User: My target is a DUF4325 domain-containing protein from Gammaproteobacteria: MTIEIDIARDFSKKPFGRNELDGKYSGKRFRDEHLLPALTASDDEILTVNLDGVERGFGSSFLEEAFAGLLRQNIGYDTLKNRLRIMTSNRDYESEIWEYIDEQNERDSA

My starting design is a 76-residue minibinder: GLLESIDRLDNAIFAFLQDVYDAQMRIADALAAAGADPGEVEEIRRLVRRRFRDPGRLHRRLFRNLRRAGYELEAQ

Where do they meet?

Expert: The site includes the target's loop residues Phe16 to Asn19 and Glu55 to Gly59, the nearby Asp22, Ser60 and Ser61, and a largely acidic helical face from Tyr93 to Arg107. The binder approaches with helices 1 and 3 and adjoining loops. All structures and binding outcomes here come from evaluating computer models, not from measurement.

User: Each round mutates the parent sequence, meaning the best binder so far. With Asp7 to Asn, Arg64 to Gln and Tyr71 to Leu, does it still hold onto the target as well?

Expert: Yes, about as well, by prediction. Asn7 replaces a salt bridge to the target's Arg18 with hydrogen bonds to its Arg18, Asp22 and Ser61. Gln64 likewise trades a salt bridge for a hydrogen bond to target Glu99, and Leu71 still touches target Arg107. Similar contacts seem to substitute for the old ones, and the parent stays.

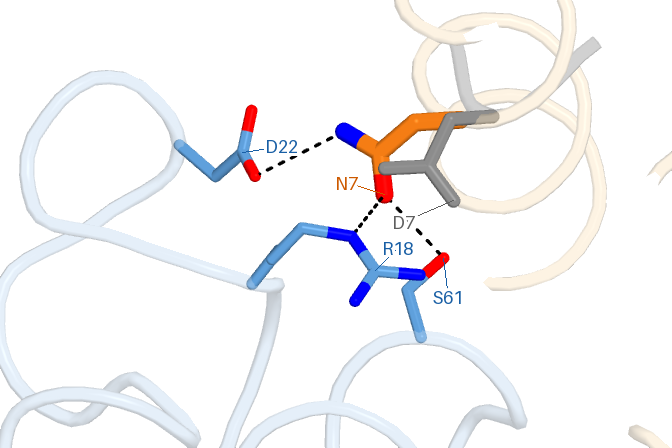
Asp7 to Asn near target Arg18, Asp22 and Ser61, with the old side chain gray, the new one orange and target residues blue. Each close-up shows one of several predicted models, with close polar atoms joined by dashes; some don't hold up in repeat predictions, and the text doesn't count them.

User: Does a variant with Tyr21 to Leu and Arg68 to Lys bind less or more avidly?

Expert: About equally avidly in the model. Tyr21 in helix 1 rests against the target's Arg56, which the smaller leucine only grazes. Lys68 keeps the positive charge and the salt bridge to target Glu103. Neither mutation is kept.

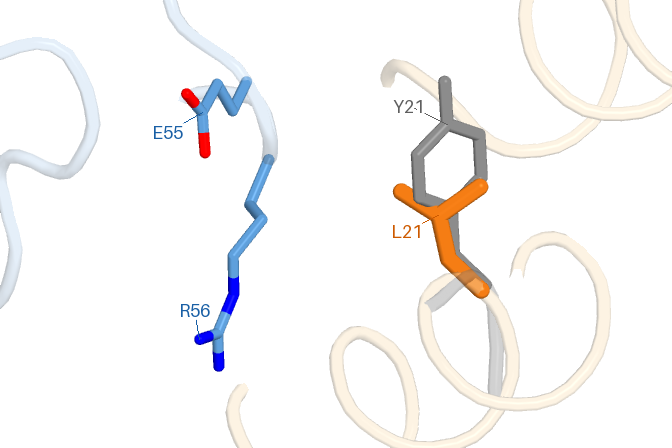
Tyr21 to Leu beside target Glu55 and Arg56.

User: If I make Glu4 to Val and Gln18 to Arg, does binding suffer?

Expert: Yes, it is predicted to suffer badly, and no reliable complex emerges. The binder's Glu4 has no lasting target contact, but its Gln18 lies against target Arg56 and hydrogen-bonds to that residue's backbone. Placing one arginine beside another may cause repulsion, though the two mutations aren't separated.

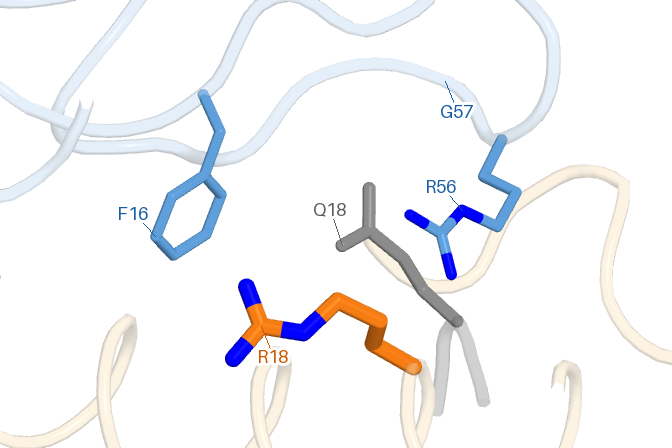
Gln18 to Arg near target Phe16, Arg56 and Gly57.

User: With Ala15 to Leu and Phe52 to Met, is the complex more or less stable?

Expert: About equally stable, as computed. Leu15 touches the target's Phe16 just as alanine does, while Met52, in a binder loop, loses phenylalanine's contact with target Arg56. The binder shifts, and its Arg64 gains a salt bridge to target Glu103, perhaps compensating. The parent is unchanged.

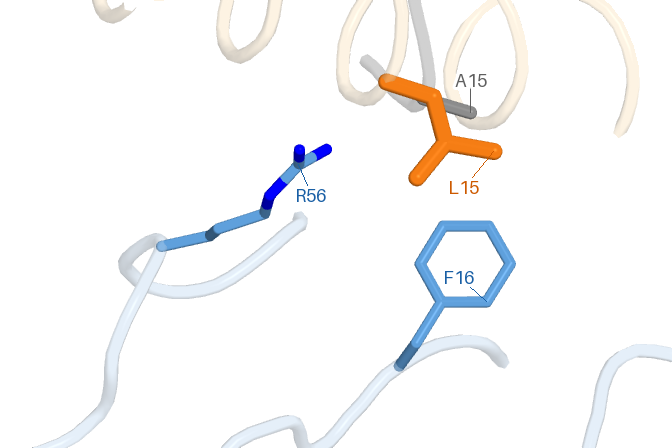
Ala15 to Leu near target Phe16 and Arg56.

User: How do Asp7 to Thr, Gln18 to Leu and Asp22 to Glu look for binding?

Expert: Very poor: predicted binding deteriorates sharply, with no dependable placement. In the parent's helix 1, Asp7 pairs with target Arg18, while Gln18 and Asp22 engage target Arg56. Threonine lacks the charge, leucine's side chain cannot hydrogen-bond, and glutamate moves its charge outward, so any could contribute.

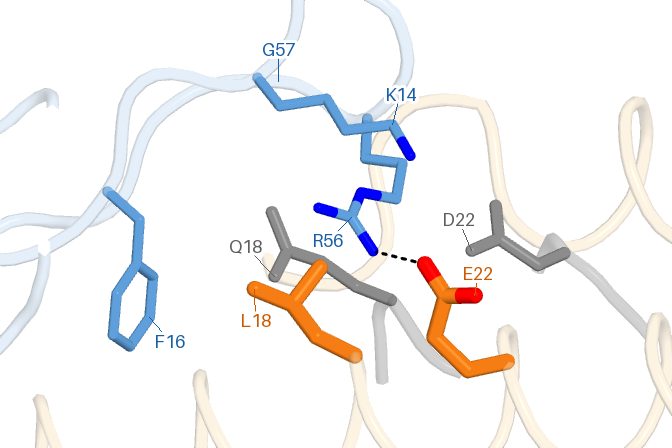
Gln18 to Leu and Asp22 to Glu near target Lys14, Phe16, Arg56 and Gly57.

User: Would ordering Arg60 to Lys give me a better binder?

Expert: Yes, a better one is predicted. Arg60 in helix 3 lies against the target's Tyr93 and forms a salt bridge with its Glu96. Lysine keeps that bridge, leaves Tyr93, touches target Gly59 and hydrogen-bonds to the backbone of target Phe58. Its compact charged tip may fit beside this loop better than arginine's broad one. This becomes the parent sequence.

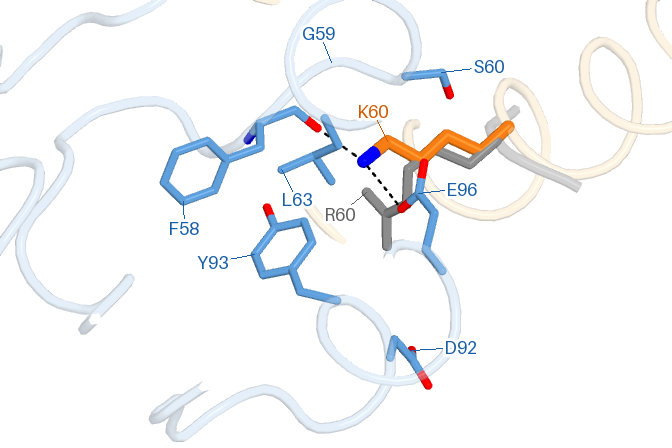
Arg60 to Lys among target Phe58, Gly59, Tyr93 and Glu96.

User: With Phe14 to Trp, Asp22 to Ser and Arg67 to Lys, does the binder hold on as well?

Expert: Yes, the modelled hold is much the same. Trp14 keeps phenylalanine's contacts with target Phe58 and Gly59 and adds a hydrogen bond to the target's Gly57 backbone. Ser22 gives up the salt bridge to target Arg56, but the binder's Asp19 takes it over. Lys67 remains a positive charge near target Arg18. None carries forward.

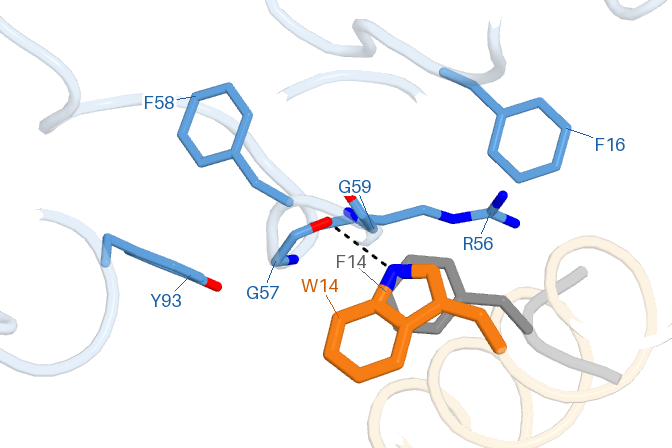
Phe14 to Trp beside target Gly57, Phe58 and Gly59.

User: Do Arg67 to Pro and Tyr71 to Val make binding less or more avid?

Expert: Far less avid, by prediction, and the binder has no convincing position. Replacing Arg67 removes a like charge near target Arg18, but proline lacks a backbone NH and probably disrupts helix 3. Valine may also be too short to reach target Arg107 as Tyr71 does.

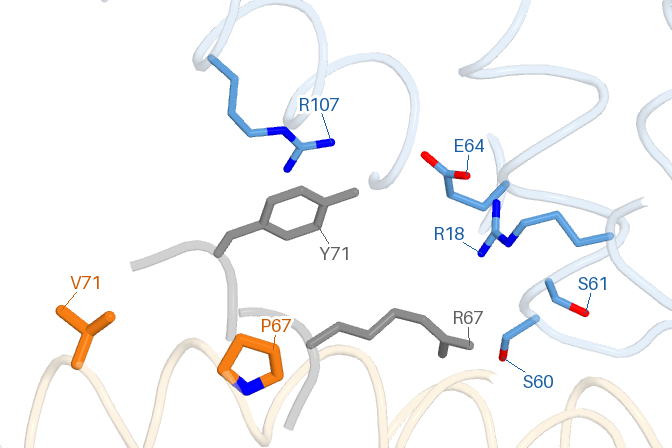
Arg67 to Pro and Tyr71 to Val, laid onto the parent's pose, near target Arg18, Glu64 and Arg107.

User: Does binding suffer with Gln18 to Tyr, Tyr21 to Arg and Arg53 to Tyr?

Expert: Yes, it is expected to weaken. Tyr18 still touches the target's Arg56 but loses glutamine's contact with its Phe16. Arg21 and Tyr53 make no lasting contacts, replacing residues that only brush the target. The binder shifts and its Lys60 loses the hydrogen bond to target Phe58, so the cost may be partly indirect.

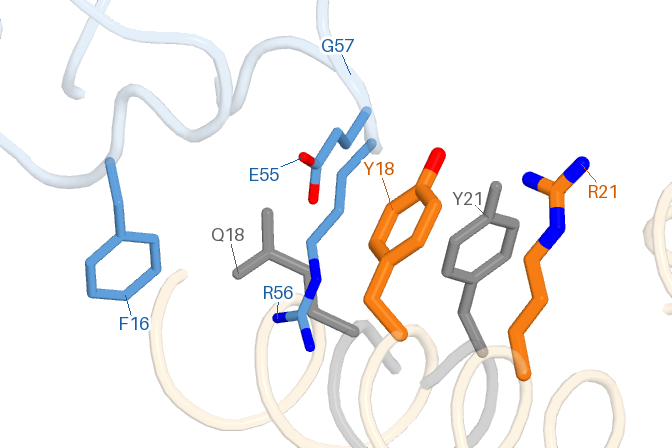
Gln18 to Tyr and Tyr21 to Arg near target Phe16, Glu55 and Arg56.

User: Is the complex more or less stable with Phe14 to Met, Arg57 to Ile and Arg67 to Thr?

Expert: Less stable in the prediction. Met14 contacts target Phe16 instead of Phe58 and Gly59. Ile57 forfeits the salt bridge to target Asp92, and Thr67 removes the like charge near target Arg18 without gaining a partner. Stripping two arginines from helix 3 may suit the acidic face poorly, but no mutation is isolated.

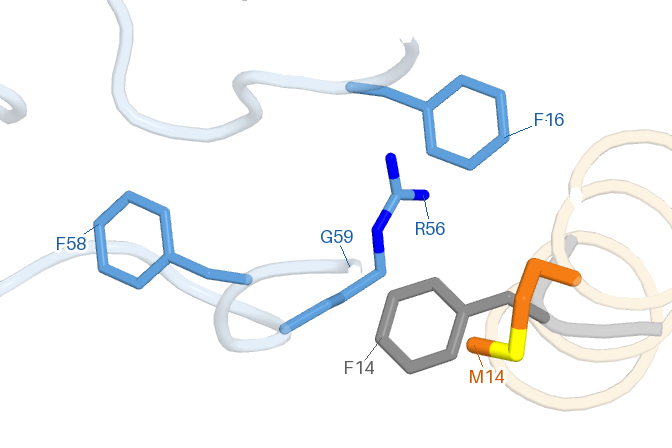
Phe14 to Met near target Phe16, Phe58 and Gly59.

User: How does Asn11 to Gln look?

Expert: Unremarkable, with predicted binding about unchanged. Asn11 in helix 1 touches the target's Phe16 and hydrogen-bonds to its Asp22 and Ser61. The longer glutamine keeps the Asp22 bond, reaches the backbone of target Arg18 and rests against Ser61. That looks like an even exchange, and the parent keeps asparagine.

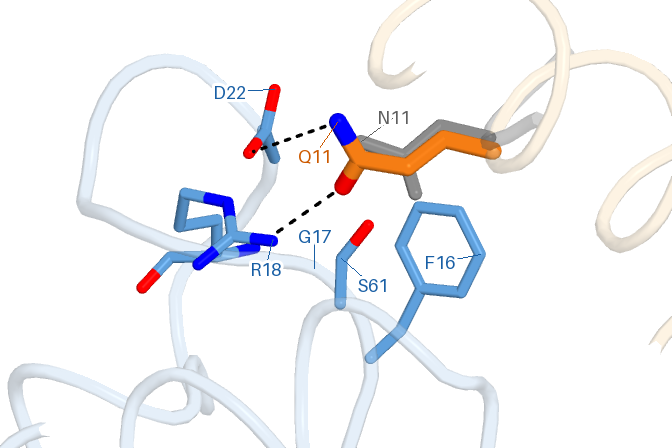
Asn11 to Gln among target Phe16, Arg18, Asp22 and Ser61.

User: Would ordering Asn11 to Gln together with Arg53 to Trp give me a better binder?

Expert: Yes, the model favors it. Gln11 leaves target Phe16, lies against target Asp22 and Ser61, and hydrogen-bonds to the latter. Trp53 has no lasting target contact, where arginine brushes target Asp92. The binder shifts, gaining a salt bridge from its Arg8 to target Asp22 and a hydrogen bond from its Gln18 to target Arg56. Since Gln11 alone is neutral, Trp53 or the combination seems responsible, though tryptophan's own contacts don't explain how. Both join the parent sequence.

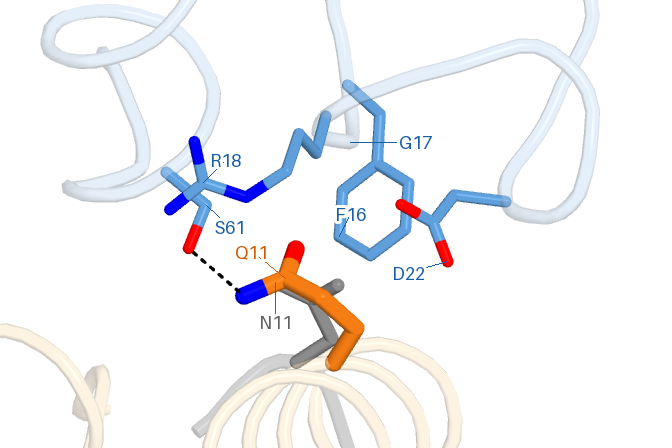
Asn11 to Gln near target Phe16, Asp22 and Ser61.

User: With Lys60 to Arg, does this parent still hold on as well?

Expert: No, it is predicted to hold on far less well. In the shifted pose, Lys60 hydrogen-bonds to the target's Ser60 and Ser61 and touches its Tyr100. Arginine instead reaches the target's Phe58 backbone, Tyr93 and Glu96, and the binder's Arg67 loses a salt bridge to target Glu103. Lysine's fit against the serines apparently outweighs its closeness to the positive target Arg18.

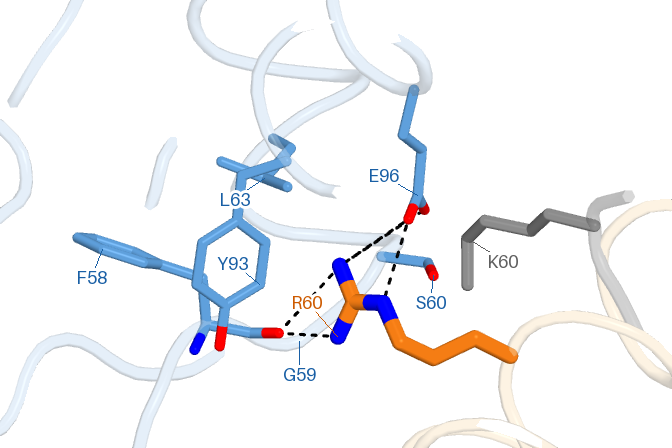
Lys60 to Arg, with the parent laid onto the new pose, near target Phe58, Ser60, Tyr93 and Glu96.

User: Does a variant with Phe52 to His and Asp54 to Leu bind less or more avidly?

Expert: Much less avidly, as modelled, with no trustworthy arrangement. In this binder loop, Phe52 rests against target Arg56, and Asp54 hydrogen-bonds to both backbone and side chain of target Ser60. Leucine's side chain cannot make those bonds, a plausible cause, although the more polar histidine may contribute.

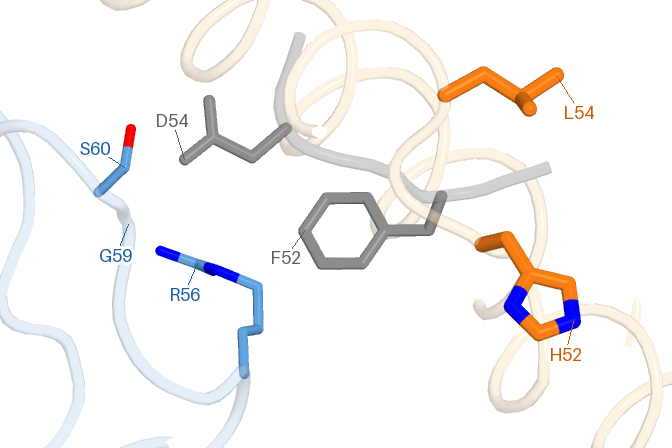
Phe52 to His and Asp54 to Leu, laid onto the parent's pose, near target Arg56, Gly59 and Ser60.

User: If I make Gln11 to Ser, does binding suffer?

Expert: Yes, predicted binding drops. Serine only skims the target's Phe16, Asp22 and Ser61, losing glutamine's close contacts and its hydrogen bond to Ser61. The binder's Lys60 also fits less closely against that serine. Position 11 seems to need a side chain large enough to fill the gap.

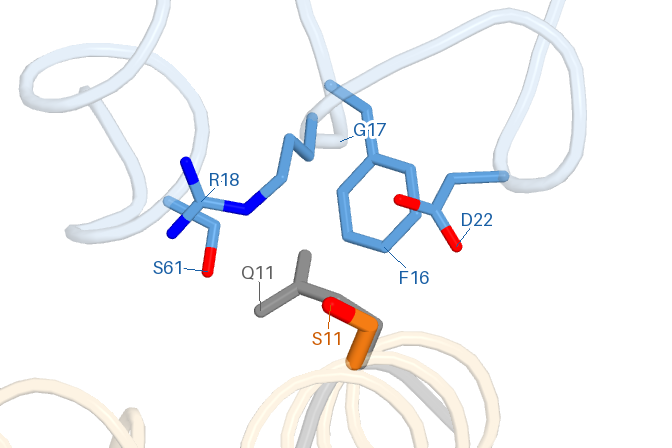
Gln11 to Ser near target Phe16, Asp22 and Ser61.

User: With Gln11 to Leu, Phe14 to Leu and Phe52 to Met, is the complex more or less stable?

Expert: More stable, as computed. Leu11 gives up the hydrogen bond to target Ser61 but nestles against the target's Phe16, Gly17 and Ser61. Leu14 keeps contact with target Phe16 while losing Gly59, and Met52 touches target Arg56 as phenylalanine does. The binder's Tyr21 gains a hydrogen bond to the target's Glu55 backbone. Nonpolar cover around the Phe16 ring may explain the gain, and all three enter the parent sequence.

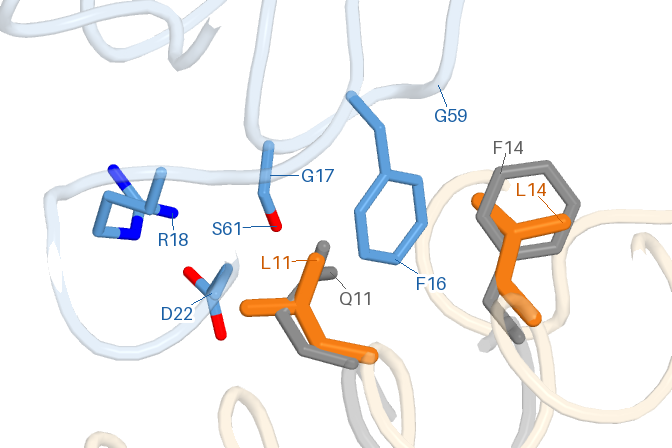
Gln11 to Leu and Phe14 to Leu around target Phe16, Gly17, Gly59 and Ser61.

User: How does Gln18 to Val look for binding?

Expert: Very poor: predicted binding falls steeply, and the model cannot place the binder with confidence. Gln18 spans the target's Phe16 and Arg56 and hydrogen-bonds to the latter. Valine is short, nonpolar and less suited to a helix. This single mutation suggests that glutamine's reach and amide both matter, consistent with the losses in variants carrying Arg, Leu or Tyr here.

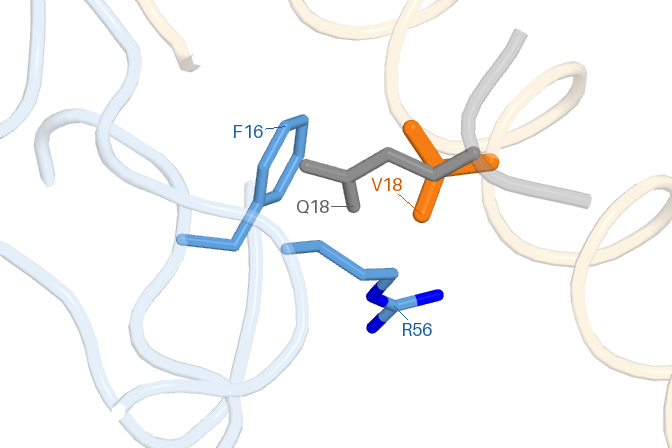
Gln18 to Val near target Phe16 and Arg56.

User: Would ordering Lys60 to Arg with Tyr71 to Arg give me a better binder?

Expert: No, a much worse one is predicted. Arg60 again turns toward target Tyr93 and Glu96, giving up lysine's hydrogen bonds to target Ser60 and Ser61. Arg71 brings a like charge against target Arg107, where tyrosine now has no lasting contact. The binder shifts, and its Met52 leaves target Arg56. Arg60 is costly alone in the previous parent, so it probably explains much of this.

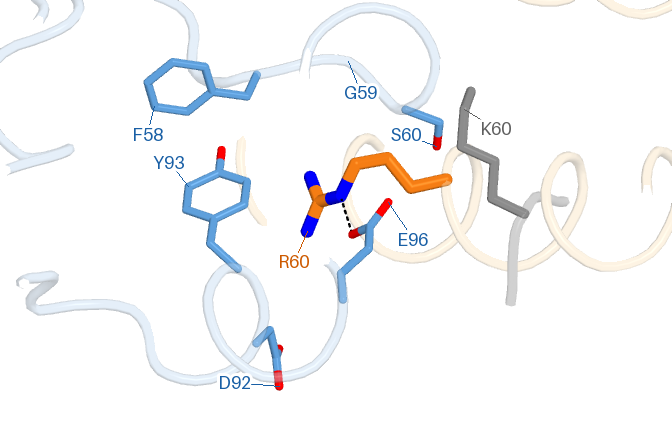
Lys60 to Arg, with the parent laid onto the new pose, near target Gly59, Ser60, Tyr93 and Glu96.

User: With Leu11 to Gln and Leu14 to Phe, does the binder hold on as well?

Expert: No, less well in the model. Gln11 regains its hydrogen bond to target Ser61 but leaves target Phe16 and Gly17, while Phe14 recovers contact with target Gly59. The binder's Tyr21 loses its bond to target Glu55. Because Met52 remains, this points to the leucine pair as a source of the earlier gain, without separating the two.

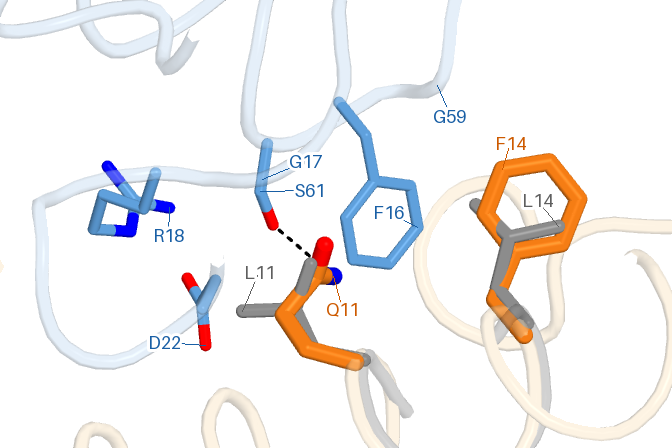
Leu11 to Gln and Leu14 to Phe around target Phe16, Gly17, Asp22 and Ser61.

User: Which design is best overall?

Expert: It is the current parent sequence: GLLESIDRLDLAILAFLQDVYDAQMRIADALAAAGADPGEVEEIRRLVRRRMWDPGRLHKRLFRNLRRAGYELEAQ

Relative to the start, it carries Asn11 to Leu, Phe14 to Leu, Phe52 to Met, Arg53 to Trp and Arg60 to Lys. It is predicted to bind far better, with a confidently modelled interface.

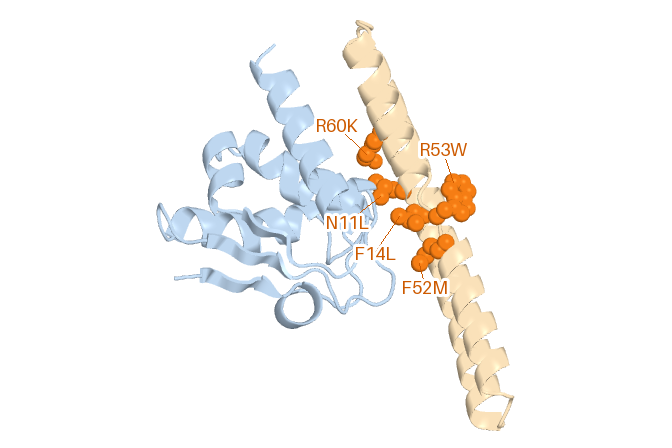
The whole final complex, with the target pale blue, the binder pale orange and side chains that differ from the start as orange spheres.

User: What does this target want from a binder?

Expert: The predictions favor nonpolar cover for the target's Phe16, supplied by binder Leu11, Leu14 and Ala15. They favor glutamine at binder position 18, bridging target Phe16 and Arg56, with the binder's Tyr21, Asp22 and Met52 also gathered around that arginine. At binder position 60 they prefer lysine, which hydrogen-bonds to target Ser60 and Ser61, while binder Asp54 also engages Ser60. Binder Trp53 seems to help indirectly.

Complementary charges complete the modelled interface. The binder's Asp7 and Arg8 pair with target Arg18 and Asp22, and its arginines 57, 64, 67 and 68 meet the target's Glu96, Glu99, Glu103 and Glu106, although several of these binder positions tolerate polar substitutions.

In the binder, the clearest things to avoid are replacing Gln18, putting arginine at 60 and shrinking position 11 to serine. Proline in helix 3 and a nonpolar residue at 54 also look unfavorable, though each appears only alongside another mutation.